Side-chain replacements in a minibinder against a DUF402 protein

The target is a DUF402 domain-containing protein from Actinomycetes.

Target sequence: MAVTASGVFRRTAVERADQRVSWERGDQAFFSSGACHVLAWTCRDFYPEQEIALAALYLGDFEHPLHVYARWGTWAFDASGWNPEAELLQVNSDFEGRPVREVETITSDLREFCEKHVHRQPHQYWADPTERARAYVGRYDPPWL

Starting binder sequence: MLSKEKREKAAKIIRKYVGDDPILAEAADKLEKGEMTDEEFEALFLQLADGDEPEMHQAAVEIKEVLDQ

Folding the sequences together gives this model.
């Protein structure tokens, strides 16, 4: 599956206002907008014997991560599957019309990250997204096979 | 029950980043006037924080800073 800019999956006003409607979006839309960090953490947990890092992408002047993804070598995993990290960076930069400012390796746990960056923790979704995220990770063959 | 000062600051932040959205502009007016319940404010905050538009999420980040003062 080719990398798809996150803006293709922006929520409507109804979806932003209603957690059930947001939850009922298709998986790629759900994990592209509002749950990318849950998917990234899940990917690392899915492959505990690999050296998977978690990365936060900062674009332009924004003081929060605009995207969170899992990284293995030069590969990145997000809602578009496994792609070269450079392509993920370029697609997000092009979509938002802002230059990449920084890619930060995340060292905090999920709770700390969510609290710091005002992201939803798993219990704040309509339903626990963990099993949905695990199923989604398992749909893609990893680059190391 | 946000203080008047915090309501005014939060409303200013919403208008700065997402004031072009008439629904969010009305929400900012209600917030500033103290006409928003705690439940309505929490829903507004989570809507901003869901953040698939960078400006909405930036507003949430700055509002969180106001709340923590």
């Amino acid at each position: 599956m080719a990398v798809t800019a996150s803006g293709v999956f922006r929520r409507t006003a109804v979806e932003r206002a209603d957690q059930r409607v947001s939850w009922e979006r298709g998986d790629q839309a759900f994990f592209s907008s509002g749950a990318c960090h849950v998917l990234a953490w899940t990917c690392r947990d899915f492959y505990p014997e690999q050296e998977i890092a978690l990365a936060a992408l900062y674009l332009g002047d924004f003081e929060h991560p605009l995207h969170v993804y899992a990284r293995w070598g030069t590969w990145a995993f997000d809602a578009s599957g496994w792609n070269p990290e450079a392509e993920l960076l370029q697609v997000n930069s092009d979509f938002e019309g802002r230059p990449v400012r920084e890619v930060e390796t995340i060292t905090s746990d999920l709770r700390e990250f969510c609290e710091k960056h005002v992201h939803r923790q798993p219990h704040q979704y309509w339903a626990d997204p963990t099993e949905r995220a695990r199923a989604y990770v398992g749909r893609y063959d990893p680059p190391w096979l | 029950m946000l203080s008047k000062e915090k309501r005014e600051k939060a409303a200013k932040i919403i208008r700065k980043y997402v004031g072009d959205d008439p629904i969010l502009a009305e929400a900012a007016d209600k917030l500033e006037k103290g006409e928003m319940t705690d439940e309505e404010f929490e829903a507004l905050f989570l809507q901003l924080a869901d953040g698939d538009e960078p400006e909405m999420h930036q507003a949430a980040v700055e509002i969180k800073e106001v709340l923590d003062q």

Nothing here is measured: every structure and every effect on binding is a computed prediction.

Design 1. P54->V is predicted to behave as an improved binder. In binder helix 4, proline packs against target F62, L66 and E96; valine keeps F62 and L66 and exchanges E96 for R98. A branched hydrocarbon plausibly suits this largely nonpolar patch, though the whole pose also shifts, bringing binder D21 into a salt bridge with target R16 and binder I23 against target A13. This becomes the baseline.

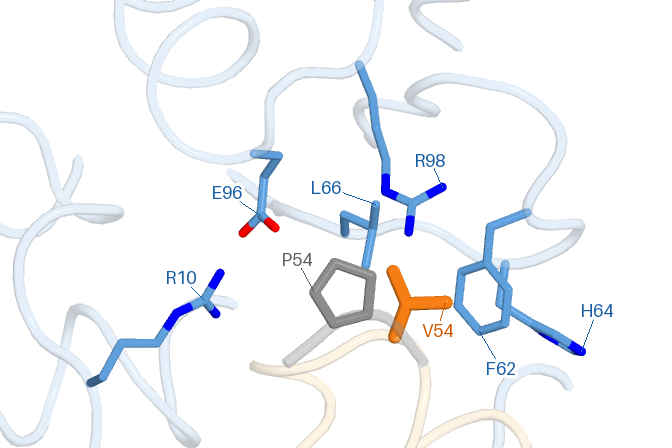
P54->V near target F62, L66, E96 and R98, with the old side chain gray, the new one orange and target residues blue. The close-ups each come from a single predicted structure, whose polar contacts are dashed; only those that persist from model to model count as bonds in the text.

Design 2. For D50->E, the predicted binding verdict is strongly unfavorable. The aspartate in binder helix 3 forms salt bridges with target R11 and R120 and lies against G34. Glutamate keeps the charge but yields no reliable pose, suggesting that its extra length is hard to accommodate in this background.

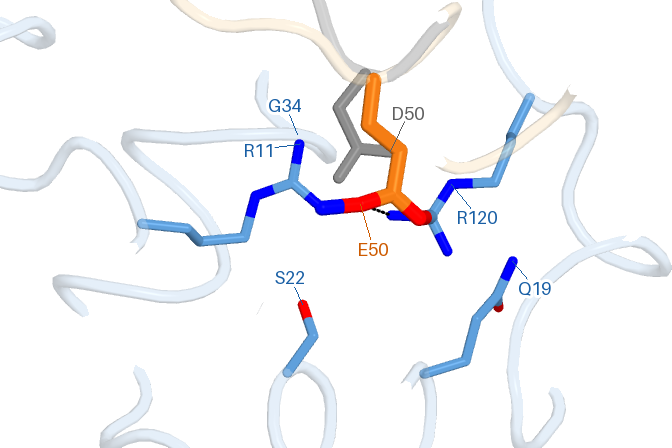
D50->E with target R11, G34 and R120.

Design 3. Per the model, F45->V/D50->Q probably lowers affinity sharply. In helix 3, the pair removes an aromatic ring that rests on target V118 and the charge that pairs with target R11 and R120. The binder cannot be placed with confidence, and either replacement could be responsible.

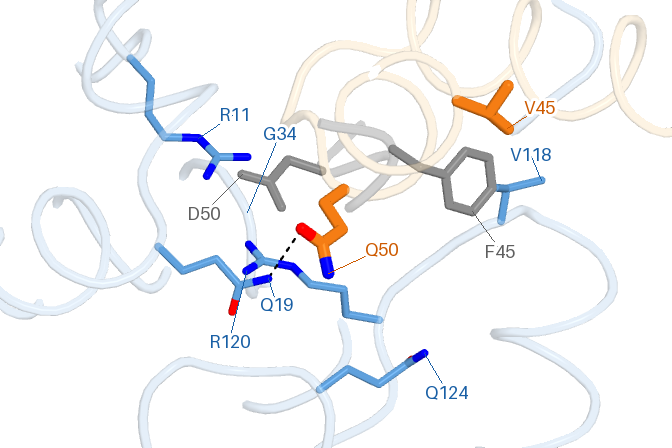
F45->V/D50->Q with target R11, V118 and R120.

Design 4. In the L46->Y variant, the modelled interaction is weakened. The helix 3 leucine packs against target Q19, R120 and Q124. Tyrosine loses Q19 but adds a hydrogen bond to Q124 and, through its backbone, to R120. Binder Q47 and D50 lose some contacts and gain others, so the larger ring may unsettle its neighbors more than its new bonds repay.

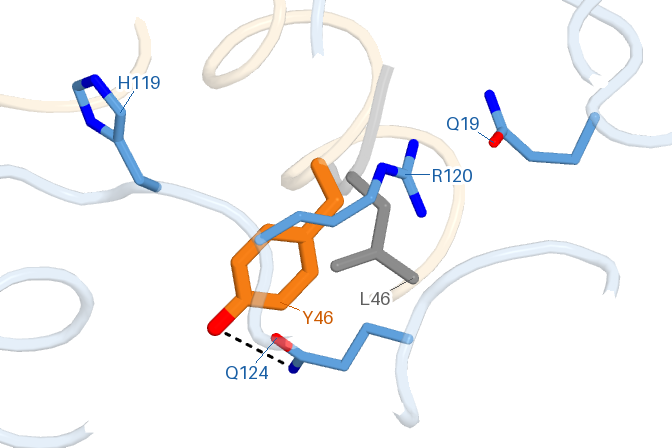
L46->Y with target Q19, R120 and Q124.

Design 5. A49->V/D50->E is predicted to bind about as well as the baseline. In helix 3, valine extends alanine's contact with target V118 to H119, while glutamate retains the salt bridges to target R11 and R120 and hydrogen-bonds to Q19. Since glutamate alone gives no reliable pose, V49 appears to compensate for it. Binder L46 and Q47 lose their packing against target Q19, and the pair is not carried forward.

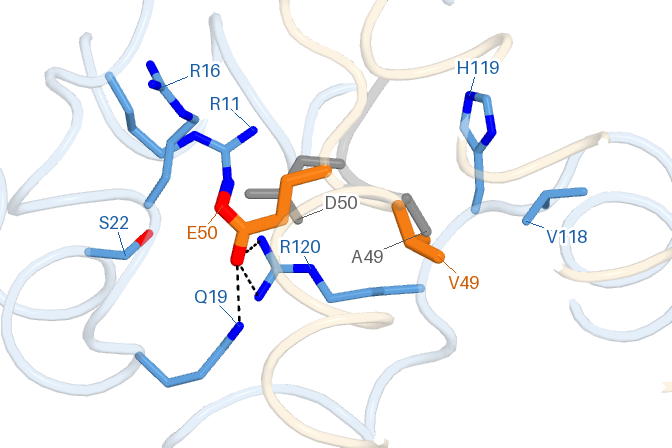
A49->V/D50->E with target R11, Q19, V118, H119 and R120.

Design 6. For D50->W, the computed verdict is strongly unfavorable. A bulky, neutral ring replaces the small acid that bridges target R11 and R120, and no dependable pose emerges. Lost charge pairing and crowding near target G34 are both plausible causes.

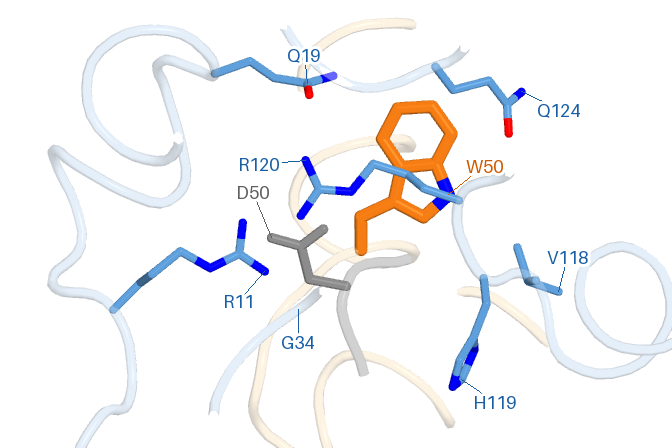
D50->W with target R11, G34 and R120.

Design 7. The model indicates that A60->H probably lowers affinity greatly. This helix 4 alanine only grazes target V118, yet histidine leaves the complex without a reliable pose. So light a contact does not explain the loss; there may be little room for a ring here.

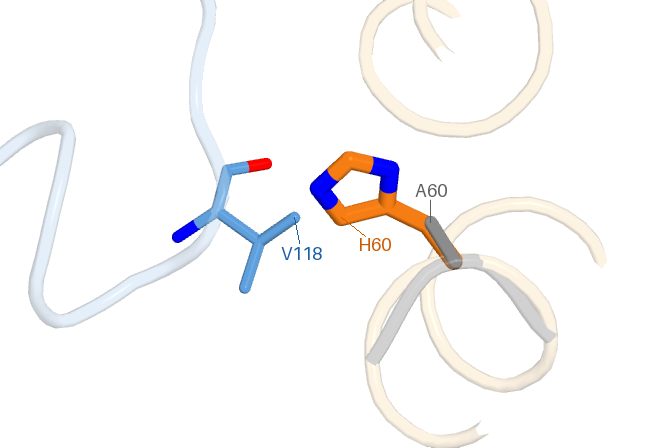
A60->H near target V118, with the variant laid onto the earlier design's pose.

Design 8. With V54->D, the predicted interaction is severely weakened. Valine packs against target F62, L66 and R98, whereas the aspartate variant has no trustworthy placement. Proline and valine are both accommodated here, so the likely cost is putting a charge against nonpolar side chains, even with an arginine nearby.

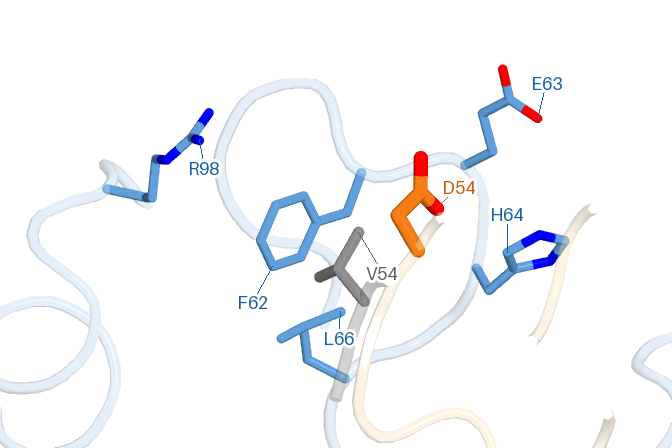
V54->D with target F62, L66 and R98.

Design 9. D52->E is expected to behave as an improved binder. In the loop between binder helices 3 and 4, aspartate forms a salt bridge with target R11 and touches S33. Glutamate gives up that bridge, keeps S33 and the hydrogen bond from its own backbone to target R10, and reaches C36 and the backbone of G34. The extra reach probably seats the loop better, and binder D50 and E53 also gain hydrogen bonds to the target backbone. E52 joins V54 in the baseline.

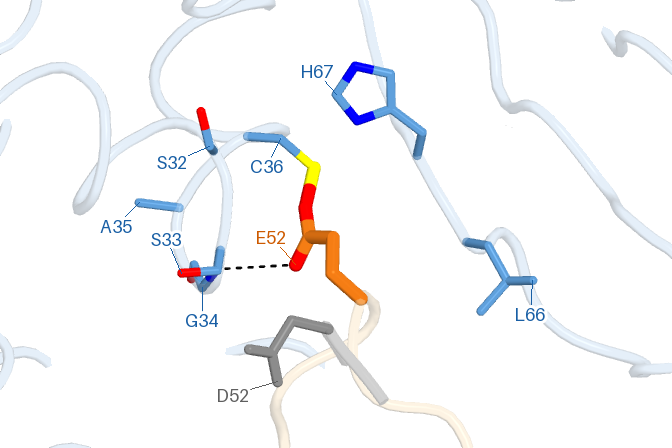
D52->E with target S33, G34 and C36.

Design 10. For A43->V/Q47->D, the predicted verdict is strongly favorable. In helix 3, alanine only brushes target Q19, while valine packs against A17. Glutamine at 47 hydrogen-bonds to the backbone of target E15 and rests on R16 and Q19; aspartate forms salt bridges with target R11 and R16, keeping the hydrogen bond from its own backbone to R11. An acid among arginines and a better nonpolar contact are both plausible gains, and their shares cannot be separated. Both enter the baseline.

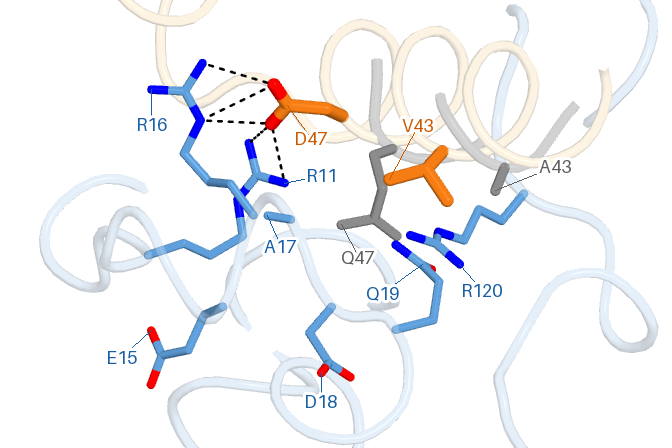
A43->V/Q47->D with target R11, R16, A17 and Q19.

Design 11. Per the model, E53->T probably reduces affinity substantially. The loop glutamate forms a salt bridge with target R10, which the short, neutral threonine hardly reaches. Binder V54 also loses its contact with target R98. New contacts by binder D50 and E52 apparently cannot make up for the missing charge pair.

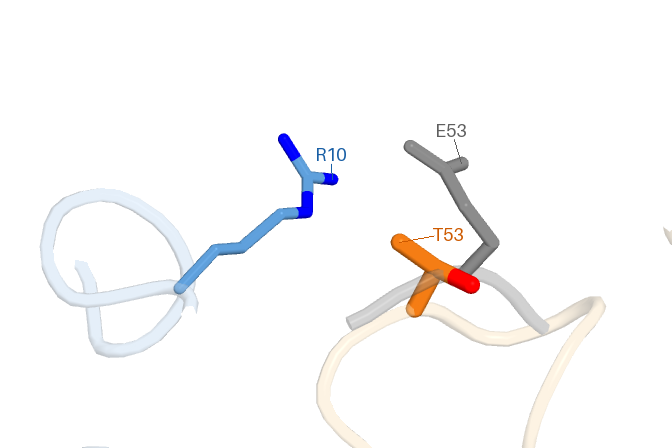
E53->T with target R10.

Design 12. In the A49->I/D50->N variant, the computed interaction is much weaker. Isoleucine packs against target V118, H119 and R120, where alanine makes only glancing contact with V118. Asparagine, close to aspartate in size but uncharged, loses the salt bridges to target R11 and R120. Lost charge fits the other neutral replacements at 50, but isoleucine may contribute, and binder V43 and F45 also lose their packing.

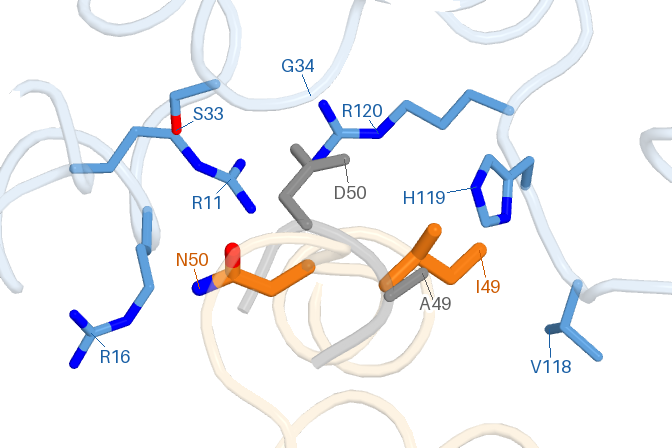
A49->I/D50->N with target R11, V118, H119 and R120.

Design 13. L24->Y is predicted to behave as a badly compromised binder. The helix 2 leucine scarcely meets target R16, while tyrosine hydrogen-bonds to it. However, binder D47 loses its salt bridge to R16 and binder V43 leaves target A17. Tyrosine may be competing for an arginine that is better paired with an acid.

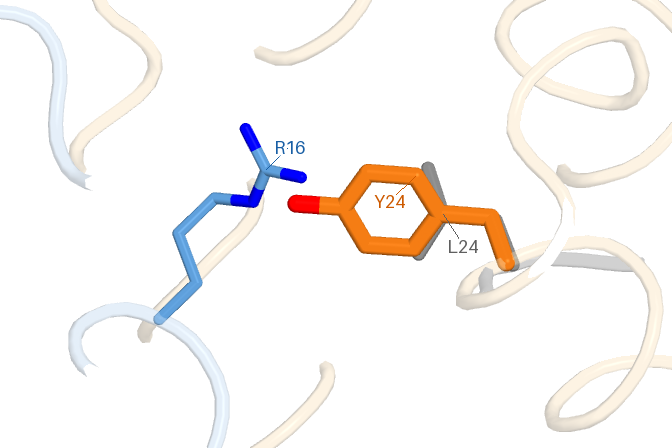
L24->Y with target R16.

Design 14. For M56->I, the modelled verdict is strongly unfavorable. The helix 4 methionine lies just at the edge of target R11 and R16. Isoleucine packs against R16, but binder D47 loses its salt bridges to both arginines and binder V43 loses target A17. The stiffer, branched side chain seems to disturb the surrounding contacts.

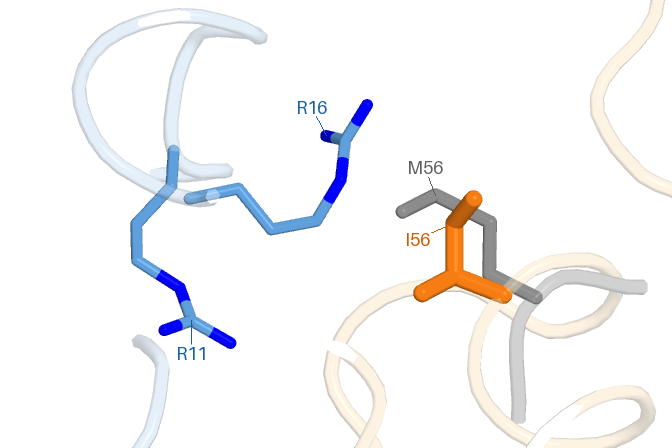
M56->I with target R11 and R16.

Design 15. According to the model, M56->D/H57->D probably lowers affinity steeply, and no reliable pose is found. The pair removes the methionine beside target R11 and R16 and the helix 4 histidine that packs against target F62 and hydrogen-bonds to the backbone of H117. Their effects cannot be separated, but nearby arginines evidently do not guarantee that added acids will help.

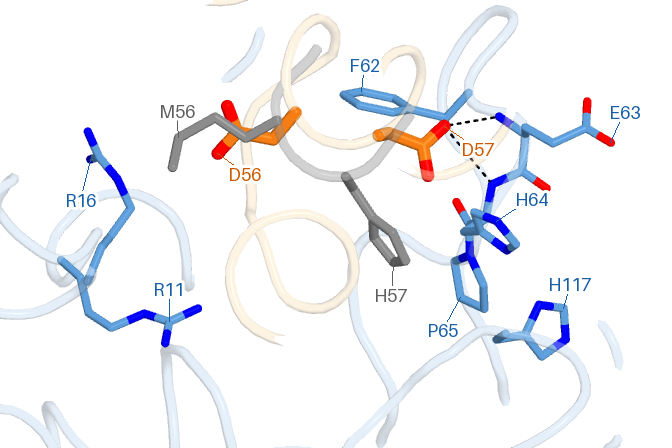
M56->D/H57->D with target R11, R16, F62 and H117.

Design 16. With M56->F, the predicted interaction is greatly weakened. Like isoleucine, phenylalanine presses on target R16 more than methionine does. Meanwhile binder I23, V43 and D50 lose their packing against target A13, A17 and G34, respectively. Both results suggest that methionine's slim, flexible chain leaves the neighboring contacts better placed.

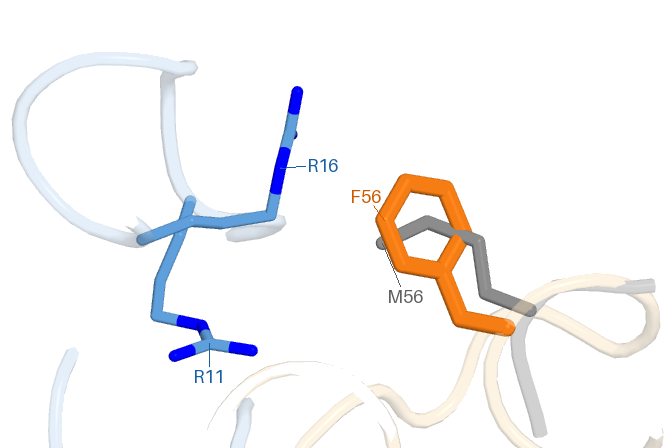
M56->F with target R11 and R16.

Design 17. Q58->I is expected to be a much poorer binder. Both side chains pack against target F62 from helix 4. Binder V61 loses its contact with target V118, while binder A49 gains one there and binder M56 meets target R16. These exchanges do not clearly explain so large a drop.

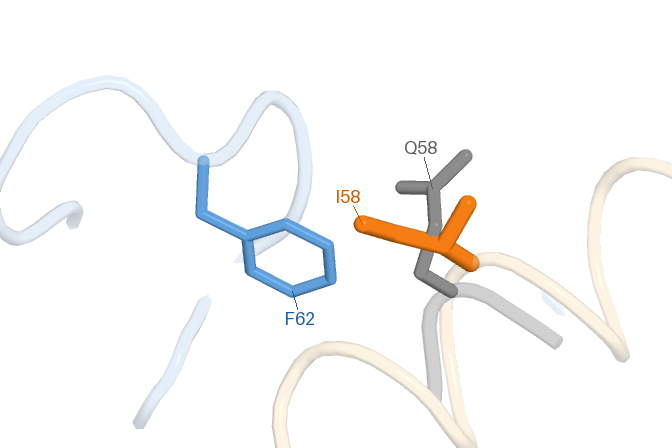
Q58->I with target F62.

Design 18. For P22->E, the predicted verdict is neutral. Neither residue makes lasting contact with the target from this helix 2 position, so the added charge probably has no partner. The baseline keeps proline.

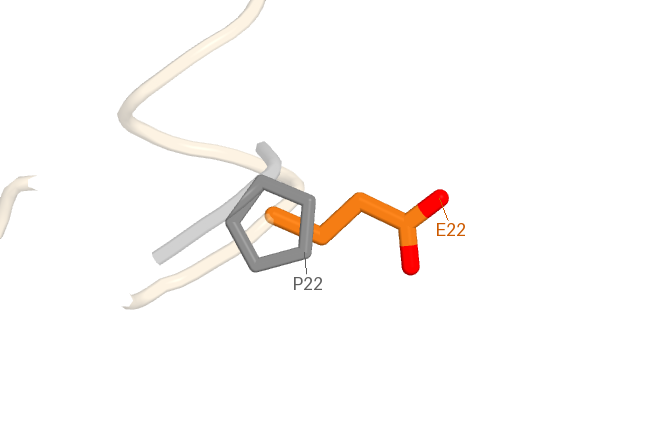
P22->E, with no target residue close enough to be drawn.

Design 19. Per the model, I23->D probably lowers affinity by a wide margin. The helix 2 isoleucine packs against target A13, whereas aspartate only skims A13 and R16 and forms no salt bridge. The variant appears to surrender a useful nonpolar contact, with little return from the new packing of binder H57 against target V118.

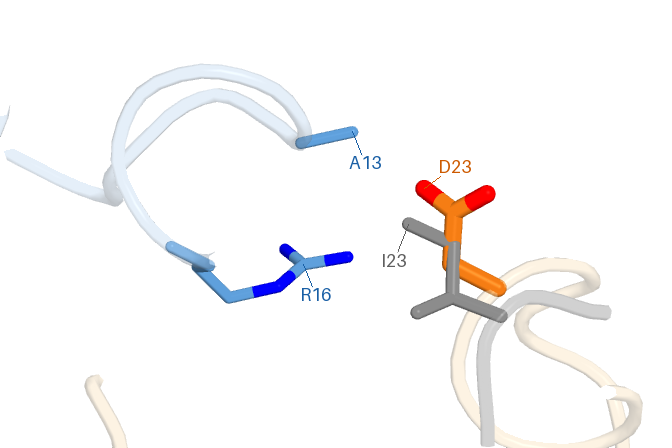
I23->D with target A13 and R16.

The best design overall is design 10, carrying A43->V/Q47->D/D52->E/P54->V. It is predicted to bind far better than the starting binder, with a confidently modelled interface.

Final binder sequence: MLSKEKREKAAKIIRKYVGDDPILAEAADKLEKGEMTDEEFEVLFLDLADGEEVEMHQAAVEIKEVLDQ

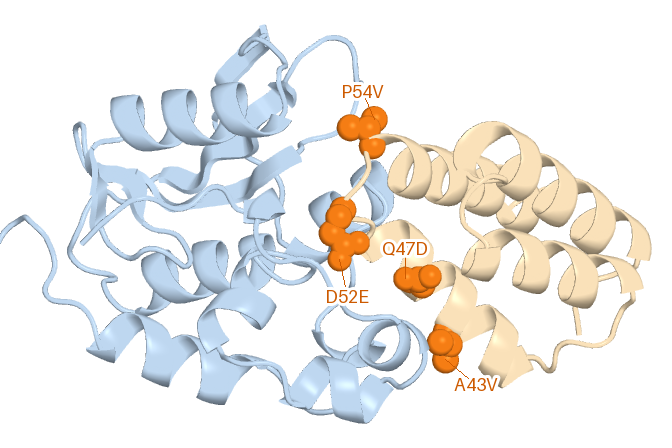
The whole final complex, with the target pale blue, the binder pale orange and the side chains that differ from the start shown as orange spheres.

The predictions favor a binder that meets the target's arginines with well-placed acids. In the final complex, binder D47 pairs with target R11 and R16, D50 with R11 and R120, E52 again with R11, E53 with R10, and D21 with R16. Length matters as well as charge: glutamate is preferred at 52 and aspartate at 50, where glutamate is tolerated only alongside V49.

Around these charges, the predictions favor nonpolar packing: binder V54 against target F62, L66 and R98, I23 against A13, V43 against A17, and L46 against R120 and Q124. Binder F45, V61 and K64 cover target V118, with K64 also pairing with E115, while binder H57 and Q58 rest on target F62. Of this last group, only Q58 is tested alone.

The predictions argue against neutral side chains at binder positions 50 and 53, aspartate at the packing positions 23 and 54, and the rings tried at 24, 46, 56 and 60. They also prefer M56 and Q58 to isoleucine. A new contact tends to be a poor trade when it comes at the expense of existing salt bridges and packing.